# Designing a nanobody against a PadR N-terminal domain protein

The target is the transcription regulator PadR N-terminal domain-containing protein from Rhodospirillaceae.

Target sequence: MDISNKGLILLNLQTICLGVLYSGSKSGYELHKTINTDLKHFQTASFGALYPALGKLEAKKLITSDGKNNSIQASSLPKKIYTITANGRTVFGVQIQKTRAEEKLTSDFLAAFYFAEHLPAENIAALIDGQSAKLQDEYRDLISAPLSRMPEGKRFGIRYTIAINRAATAFLKGEGSAIQATLRRSSKK

Starting nanobody, numbered sequentially along the chain: EVQLLESGGGLVQAGDSLRLSCAASGRTSSIYEMGWFRQAPGKEREFVAAISWSGGTTYYADSVKGRFTISRDNAKNTVYLQMNSLKPEDTAIYYCAAEARSSSSSSSSGALDAYWGQGTQVTVSS

Computed backbone of the complex, before any changes:
Amino acid sequence: MDISNKGLILLNLQTICLGVLYSGSKSGYELHKTINTDLKHFQTASFGALYPALGKLEAKKLITSDGKNNSIQASSLPKKIYTITANGRTVFGVQIQKTRAEEKLTSDFLAAFYFAEHLPAENIAALIDGQSAKLQDEYRDLISAPLSRMPEGKRFGIRYTIAINRAATAFLKGEGSAIQATLRRSSKK
Amino acid sequence: EVQLLESGGGLVQAGDSLRLSCAASGRTSSIYEMGWFRQAPGKEREFVAAISWSGGTTYYADSVKGRFTISRDNAKNTVYLQMNSLKPEDTAIYYCAAEARSSSSSSSSGALDAYWGQGTQVTVSS
Repeated sequence: MDISNKGLILLNLQTICLGVLYSGSKSGYELHKTINTDLKHFQTASFGALYPALGKLEAKKLITSDGKNNSIQASSLPKKIYTITANGRTVFGVQIQKTRAEEKLTSDFLAAFYFAEHLPAENIAALIDGQSAKLQDEYRDLISAPLSRMPEGKRFGIRYTIAINRAATAFLKGEGSAIQATLRRSSKK
Repeated sequence: EVQLLESGGGLVQAGDSLRLSCAASGRTSSIYEMGWFRQAPGKEREFVAAISWSGGTTYYADSVKGRFTISRDNAKNTVYLQMNSLKPEDTAIYYCAAEARSSSSSSSSGALDAYWGQGTQVTVSS
């Protein structure tokens, strides 16, 4: 009997949208920016994913788009403002409580090393250097976050991400050098 | 980082076709998705279509499905919007948009930065 997964669901973009709108009304552009900046270390969303998701939420009456913020008198481009409904707040609460705590990780970087014997040594070096640079850039962004002004859950998520980043960085310093040396010896035969 | 250059707008009659082009330059290797938005006079900007760069997956607003086709030419870093069976309600400024992976992200689903063109006018007379 699978009791551990009864009624649990994967966190999806619609639920994330409801959660962000729970805190205040936003345009689709502002919502996209919030997901891809404030949540960028956890989730991202393209325009092609986000706008159909907003359409589905509106069709389910979990959000509304009111017209009062379409004012062209604001001297900026008019924009559709989305607001979570009472039913949307209820659905969000149910959905977030049902969320299965799984991490789904894919990595082209790691997948490349599954086939490393088919890669020239310079490609291996470039992959490691590129990943190390990305980790350092990510770390810089993470430590710049104003943790003291964040809700505790967001702070916990940032600290968790930093811990993983630091471990991966340390791994590449040691094991990255080792695998380059090993593969260089294999290709010289 | 990414610059977008739109072309192909103009004045046409209802029922006509028109093709928009948007060429990307700069850090084009980081492009994740490109697409089109439009804004009619007195209305909010709305999503029209998008295409993912690596997989070619397309997305369309319901109002344009079956009439508009988005396509890409990765060698030219260009996206096209083929607009068939144009209606007066398609009259708008059409904006090209691109999303590119931020250079600071270490994950395969890393952060996306958005870039916008200046827009091109499409006018459909009845």

Both the structures and the verdicts on binding below were computed; none of them was measured in an experiment.

## The CDR3 loop and Tyr59

Round 1 made two substitutions in the middle of the binder's CDR3, S105E and S108N. Together they were predicted to be harmless but no help, ranking about level with the parent, so the starting design stayed the parent. Ser105 had only grazed target Lys134, and Ser108 had touched nothing lasting. In the new model Glu105 formed a salt bridge with target Lys40 but also came close to Asp141, another acid. The binder shifted, and Ser104 lost its packing on target Asp137. The attraction to Lys40 may have been offset by the repulsion from Asp141.

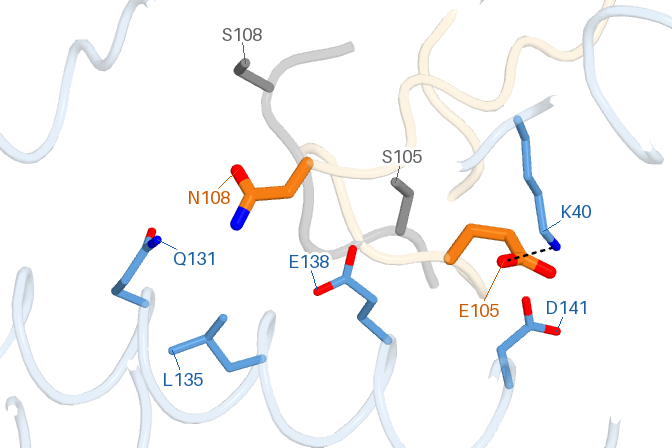
S105E and S108N with target residues Lys40, Gln131, Leu135, Glu138 and Asp141, the old binder laid onto the new pose; old side chains are gray, new ones orange and target residues blue. These views use one predicted model apiece and draw its polar contacts as dashes; only those that persist from model to model count as bonds in the text.

Round 2 paired Y59N in CDR2 with A111Y in CDR3. Again there was no real change in predicted binding, and the parent was kept. Tyr59 had packed on target Gly48; Asn59 packed on Gly48 and Pro52 and hydrogen-bonded to the backbone of Gly48. At position 111, the large Tyr covered the same residue as the small Ala, target Lys40. Binder Glu33 also gained a hydrogen bond to the backbone of Phe47. The contacts do not show why these gains counted for so little.

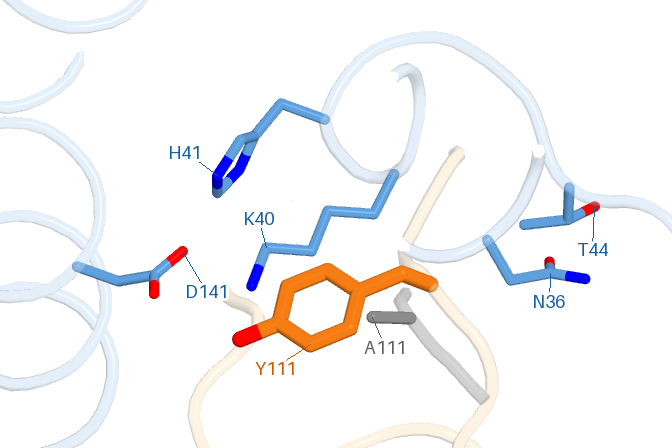
A111Y beside target residues Asn36, Lys40, His41, Thr44 and Asp141.

Round 3 combined Y59I in CDR2 with S104D in CDR3. The pair was computed to be unfavorable, and the parent stood. The complex could not be modelled with confidence, so the new contacts cannot be read. In the parent, Ser104 packed on target Asp137 and shared a backbone-to-backbone hydrogen bond with Glu138. An acid placed there probably meets like charge, though Ile59 also gave up an aromatic ring beside Gly48, and the two effects were not separated.

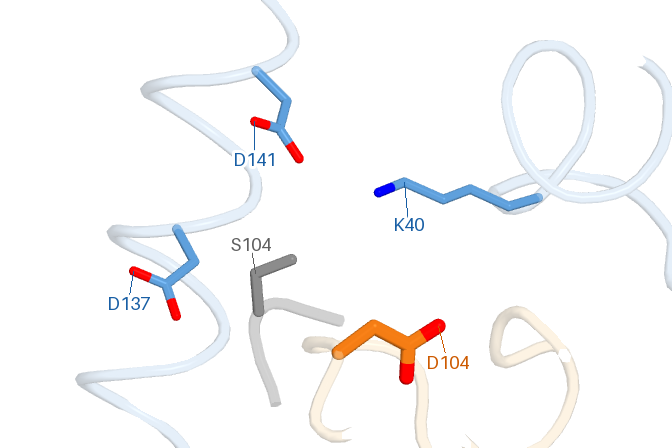
S104D beside target residues Lys40, Asp137 and Asp141.

## Around target Ser46, Phe47 and Gly48

Round 4 changed two CDR3 positions, with E99D near the start of the loop and S109H further along. Predicted binding was stronger, and this design became the new parent. Asp99 kept everything Glu99 had done: a hydrogen bond to target His32, another to the backbone of Phe47, and packing on Ser46 and Phe47. His109, where Ser had made no lasting contact, packed on target Phe42 and hydrogen-bonded to its backbone. Binder Glu33 also packed on Ser46. The new His contacts are one plausible source of the gain, but neither substitution was tested alone.

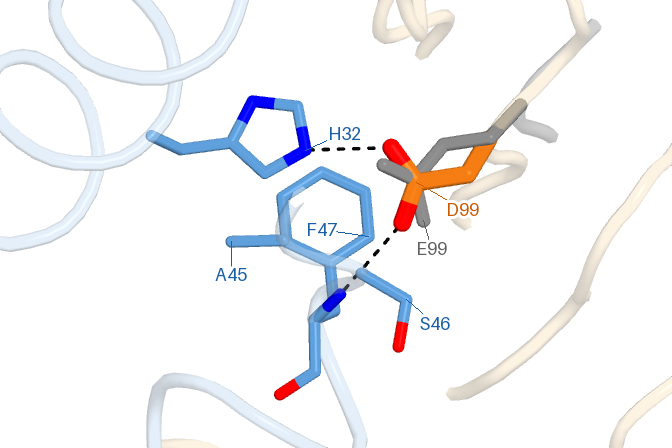
E99D beside target residues His32, Ala45, Ser46 and Phe47.

Round 5 put Y32K in CDR1 together with D99Y in CDR3. The combination was predicted to be very harmful and was dropped. Tyr32 had packed on target Ser46, while Asp99 held His32 and the backbone of Phe47. No trustworthy placement emerged for the new side chains. Replacing Asp99 removed a negative charge from beside His32 and Lys33, which may be part of the reason, but the loss of Tyr32 could matter just as much.

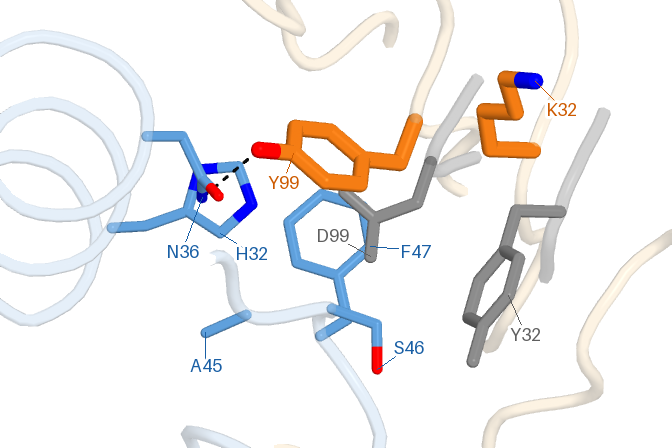
Y32K and D99Y beside target residues His32, Asn36, Ala45, Ser46 and Phe47.

Round 6 tried Y59L in CDR2 and S108P in CDR3. Predicted binding was much weaker, and the parent remained. Leu59 only brushed target Gly48, where Tyr59 had packed firmly. Ser108 had made light contact with target Lys104 and Thr106; Pro108 made light contact with Leu105 instead. Leu is smaller than Tyr and has no aromatic ring, which fits the thinner contact at Gly48, but the rigid Pro may have done its own damage.

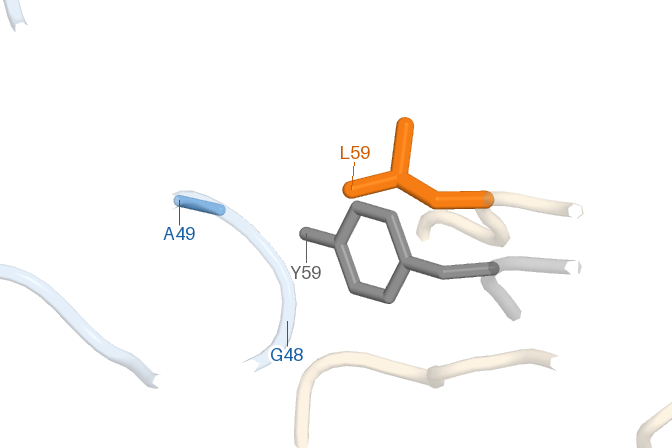
Y59L beside target residues Gly48 and Ala49.

## CDR3 against the target's helices

Round 7 made S104W and S107R, both in CDR3. The pair was computed to be favorable, and it was carried forward as the new parent. Ser104 had packed only on target Asp137; Trp104 spread over Lys134, Leu135 and Glu138. Ser107 had grazed His41 and Glu138, whereas Arg107 formed a salt bridge with target Glu103 and packed on Ile164. The backbones of Ser106 and Leu112 gained hydrogen bonds to Glu138 and Asn36, and Ser108 gained one to the backbone of Lys40. His109 lost its contacts with Phe42. A broad aromatic surface and a well-matched charge probably both helped, in shares unknown.

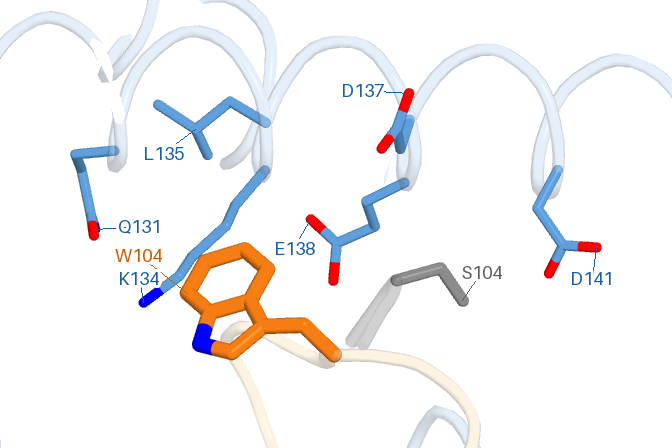
S104W beside target residues Gln131, Lys134, Leu135, Asp137, Glu138 and Asp141.

Round 8 combined E33P in CDR1 with W104T in CDR3. This was predicted to be severely harmful, and the parent was kept. Glu33 had hydrogen-bonded to target Ser46 and to the backbone of Gly48, and Pro has no side-chain group that can do so. Thr is also far smaller than the Trp that covered Lys134, Leu135 and Glu138. Either loss could explain the fall; the complex was not modelled confidently enough to tell.

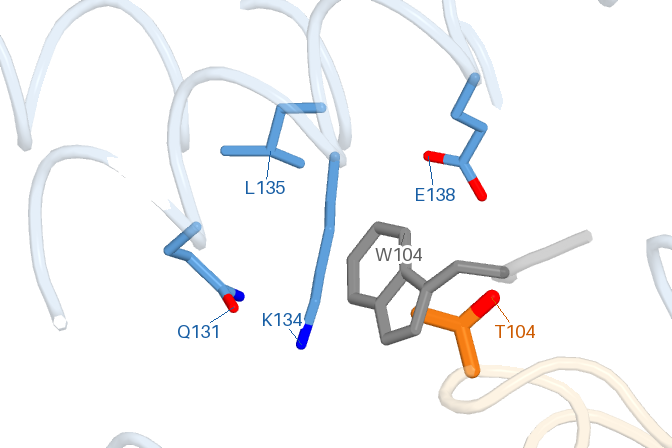
W104T beside target residues Gln131, Lys134, Leu135 and Glu138, the variant laid onto the earlier design's pose.

Round 9 placed H109S and D113Y together in the second half of CDR3. Predicted binding dropped sharply, and the parent did not change. Both original residues had touched the target only lightly, His109 at Thr44 and Asp113 at Lys33. The variant had no reliable placement. Tyr113 gave up a negative charge near a lysine, a possible cause, though such slight contacts do not fully account for so large a fall.

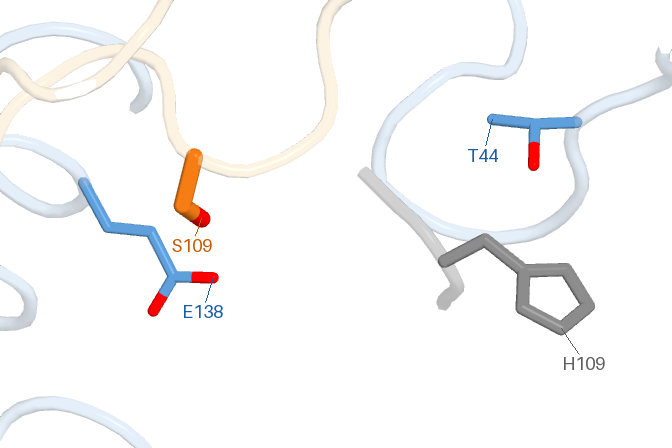
H109S beside target residues Thr44 and Glu138, the variant laid onto the earlier design's pose.

Round 10 joined S29F in CDR1 to W104S in CDR3. It too was computed to be strongly unfavorable, and the parent held. Ser29 had made no lasting contact with the target, while Trp104 still covered Lys134, Leu135 and Glu138. Loss of that large aromatic surface is the likelier reason, but a bulky Phe29 could have interfered as well, and the new pose was too uncertain to settle it.

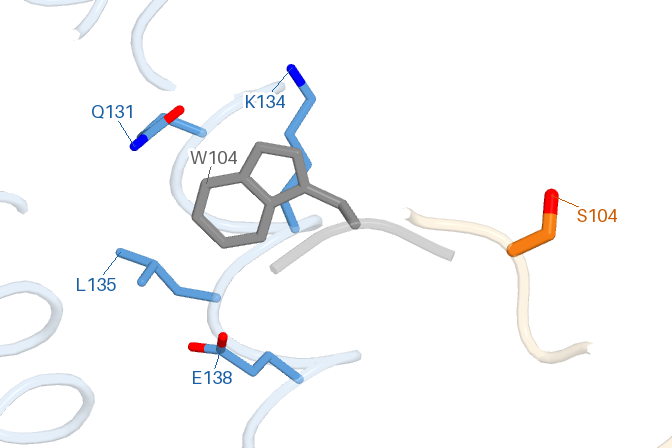
W104S beside target residues Gln131, Lys134, Leu135 and Glu138, the variant laid onto the earlier design's pose.

## CDR1, CDR2 and the charged contacts

Round 11 made Y32L in CDR1 and D113N in CDR3. The outcome was a large predicted loss, and the parent stayed. Leu32 no longer packed on target Ser46, and Asn113 no longer reached Lys33. Elsewhere, Asp99 stopped packing on His32, and the hydrogen bonds from Ser106 to Glu138 and from Ser108 to Lys40 disappeared. Two small gains, Glu33 to the backbone of Phe47 and Leu112 on Thr44, did not compensate. Asn is neutral, so losing the charge facing Lys33 may have contributed, alongside the missing Tyr32 ring.

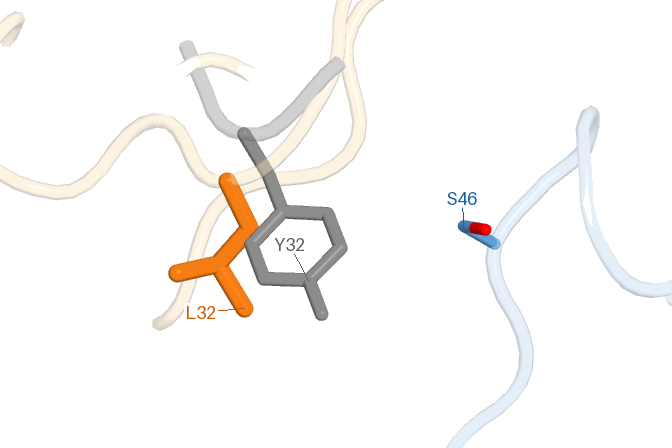
Y32L beside target residue Ser46.

Round 12 brought Y59I in CDR2 together with D99Y in CDR3. Predicted binding was again far weaker, so nothing was carried forward. Tyr59 had packed on target Gly48 and Ala49, and Asp99 had bonded to His32 and the backbone of Phe47. The model offered no dependable view of the replacements. Removing the acid from beside His32 remains a reasonable suspect, with Ile59 a second.

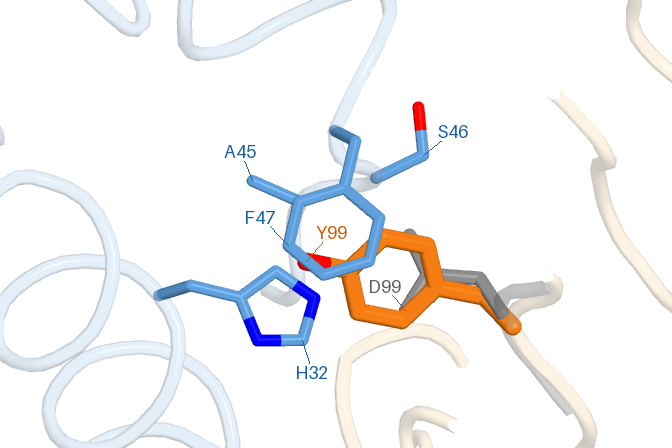
D99Y beside target residues His32, Ala45, Ser46 and Phe47, the variant laid onto the earlier design's pose.

Round 13 paired Y59N in CDR2 with R107K in CDR3. The pair was predicted to be highly harmful, and the parent remained. Asn59 again hydrogen-bonded to the backbone of target Gly48 and packed on Gly48 and Pro52. Lys107, though still positive, lost the salt bridge with Glu103 and the packing on Ile164, only skimming His41 and Thr161. Bonds from Ser106 and Ser108 vanished too. Since Y59N had been nearly neutral in an earlier parent, suspicion falls on R107K, without proof.

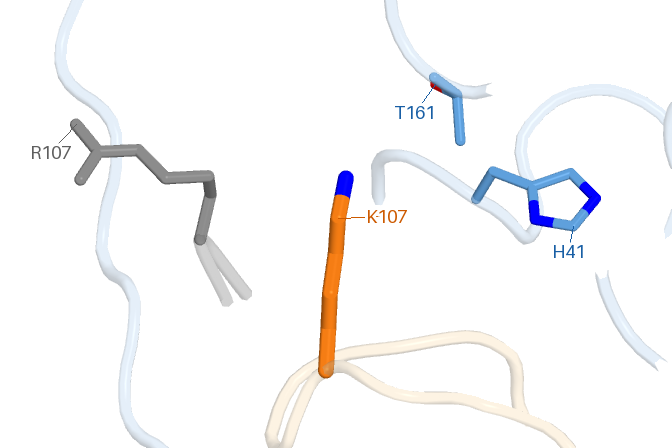
R107K beside target residues His41 and Thr161, the old binder laid onto the new pose.

## Both ends of CDR3

Round 14 made three CDR3 substitutions, S102V, H109S and A114V. They were computed to be favorable together, and the result became the new parent. Val102, like Ser102, made no lasting contact. Ser109 touched target Thr44 as lightly as His109 had. Val114 packed on His32 and Phe47, where Ala114 had only skimmed His32. Greater nonpolar bulk at 114 is the clearest candidate for the gain. H109S had also been in the failed Round 9 pair, on the same parent, which points to D113Y as the trouble there.

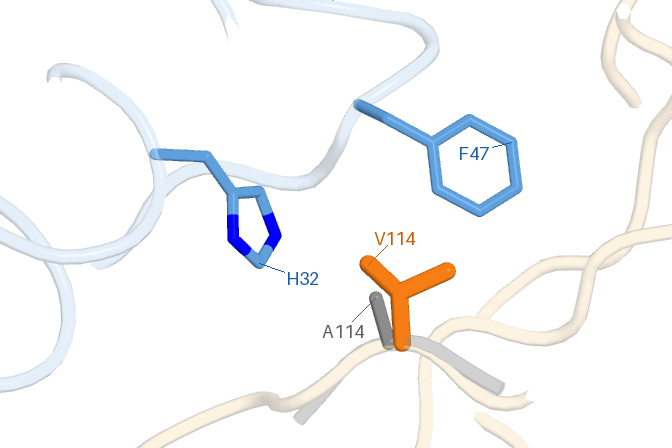
A114V beside target residues His32 and Phe47.

Round 15 changed S106L, R107G and G110S, all in CDR3. Predicted binding was weaker, and the parent was retained. Leu106 packed on target Leu135 and kept its backbone hydrogen bond to Glu138, but lost the one made by the Ser side chain. Gly107 gave up the salt bridge with Glu103 and the packing on Ile164. The backbone of Ser110 gained a bond to Thr44, while Ser108 lost its bond to Lys40. The missing Arg charge probably outweighed the gains.

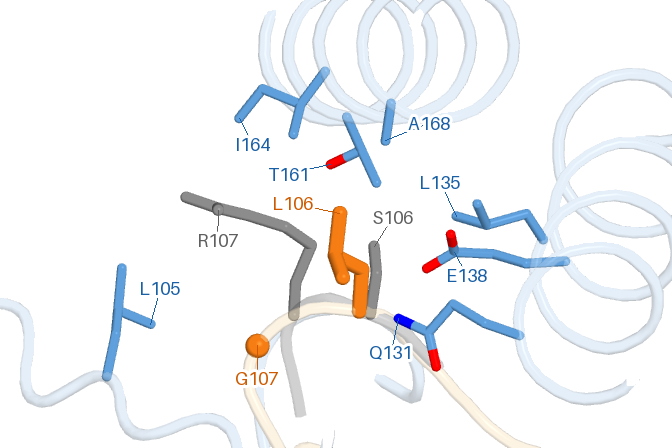
S106L and R107G beside target residues Leu105, Gln131, Leu135, Glu138, Thr161, Ile164 and Ala168.

The best design overall is therefore the one from Round 14, predicted to bind far more strongly than the start. It carries E99D, S102V, S104W, S107R and A114V, with position 109 back to its original Ser.

Final sequence: EVQLLESGGGLVQAGDSLRLSCAASGRTSSIYEMGWFRQAPGKEREFVAAISWSGGTTYYADSVKGRFTISRDNAKNTVYLQMNSLKPEDTAIYYCAADARVSWSSRSSGALDVYWGQGTQVTVSS

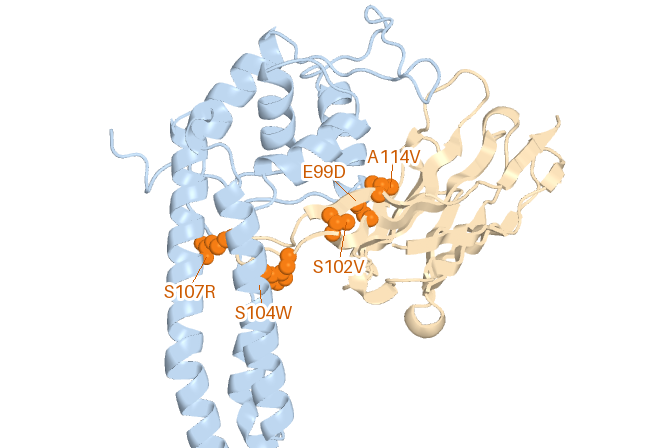
The whole final complex, with the target in pale blue, the binder in pale orange and the side chains that differ from the start as orange spheres.

## What this target wants from a binder

The predictions favor a CDR3 that meets several kinds of surface at once. At position 104 they favor a large aromatic: Trp covers target Gln131, Lys134, Leu135 and Glu138 in the final model, while Asp, Thr and Ser all appeared in losing pairs. At 107 they favor Arg, which pairs with Glu103 and rests on Ile164; neither Lys nor Gly kept those contacts.

Near target His32 and Lys33, acids look best. Asp99 bonds to His32 and the backbone of Phe47, and Asp113 forms a salt bridge with Lys33 in the final model. Tyr at either position, or Asn at 113, came with large predicted losses. Val114 adds nonpolar packing on His32 and Phe47.

In CDR1, Tyr32 and Glu33 serve Ser46 and Gly48 and are best kept. In CDR2, Tyr59 is the safe choice beside Gly48: Asn was tolerated once, while Ile and Leu appeared only in losing pairs. Positions 105 and 111 accepted changes without clear benefit.

The main things to avoid are acids facing Asp137 and Glu138, small residues in place of Trp104, and loss of charge at 99, 107 or 113. Nearly every substitution was tested in company, so these remain leanings, and single changes would be the best way to check them.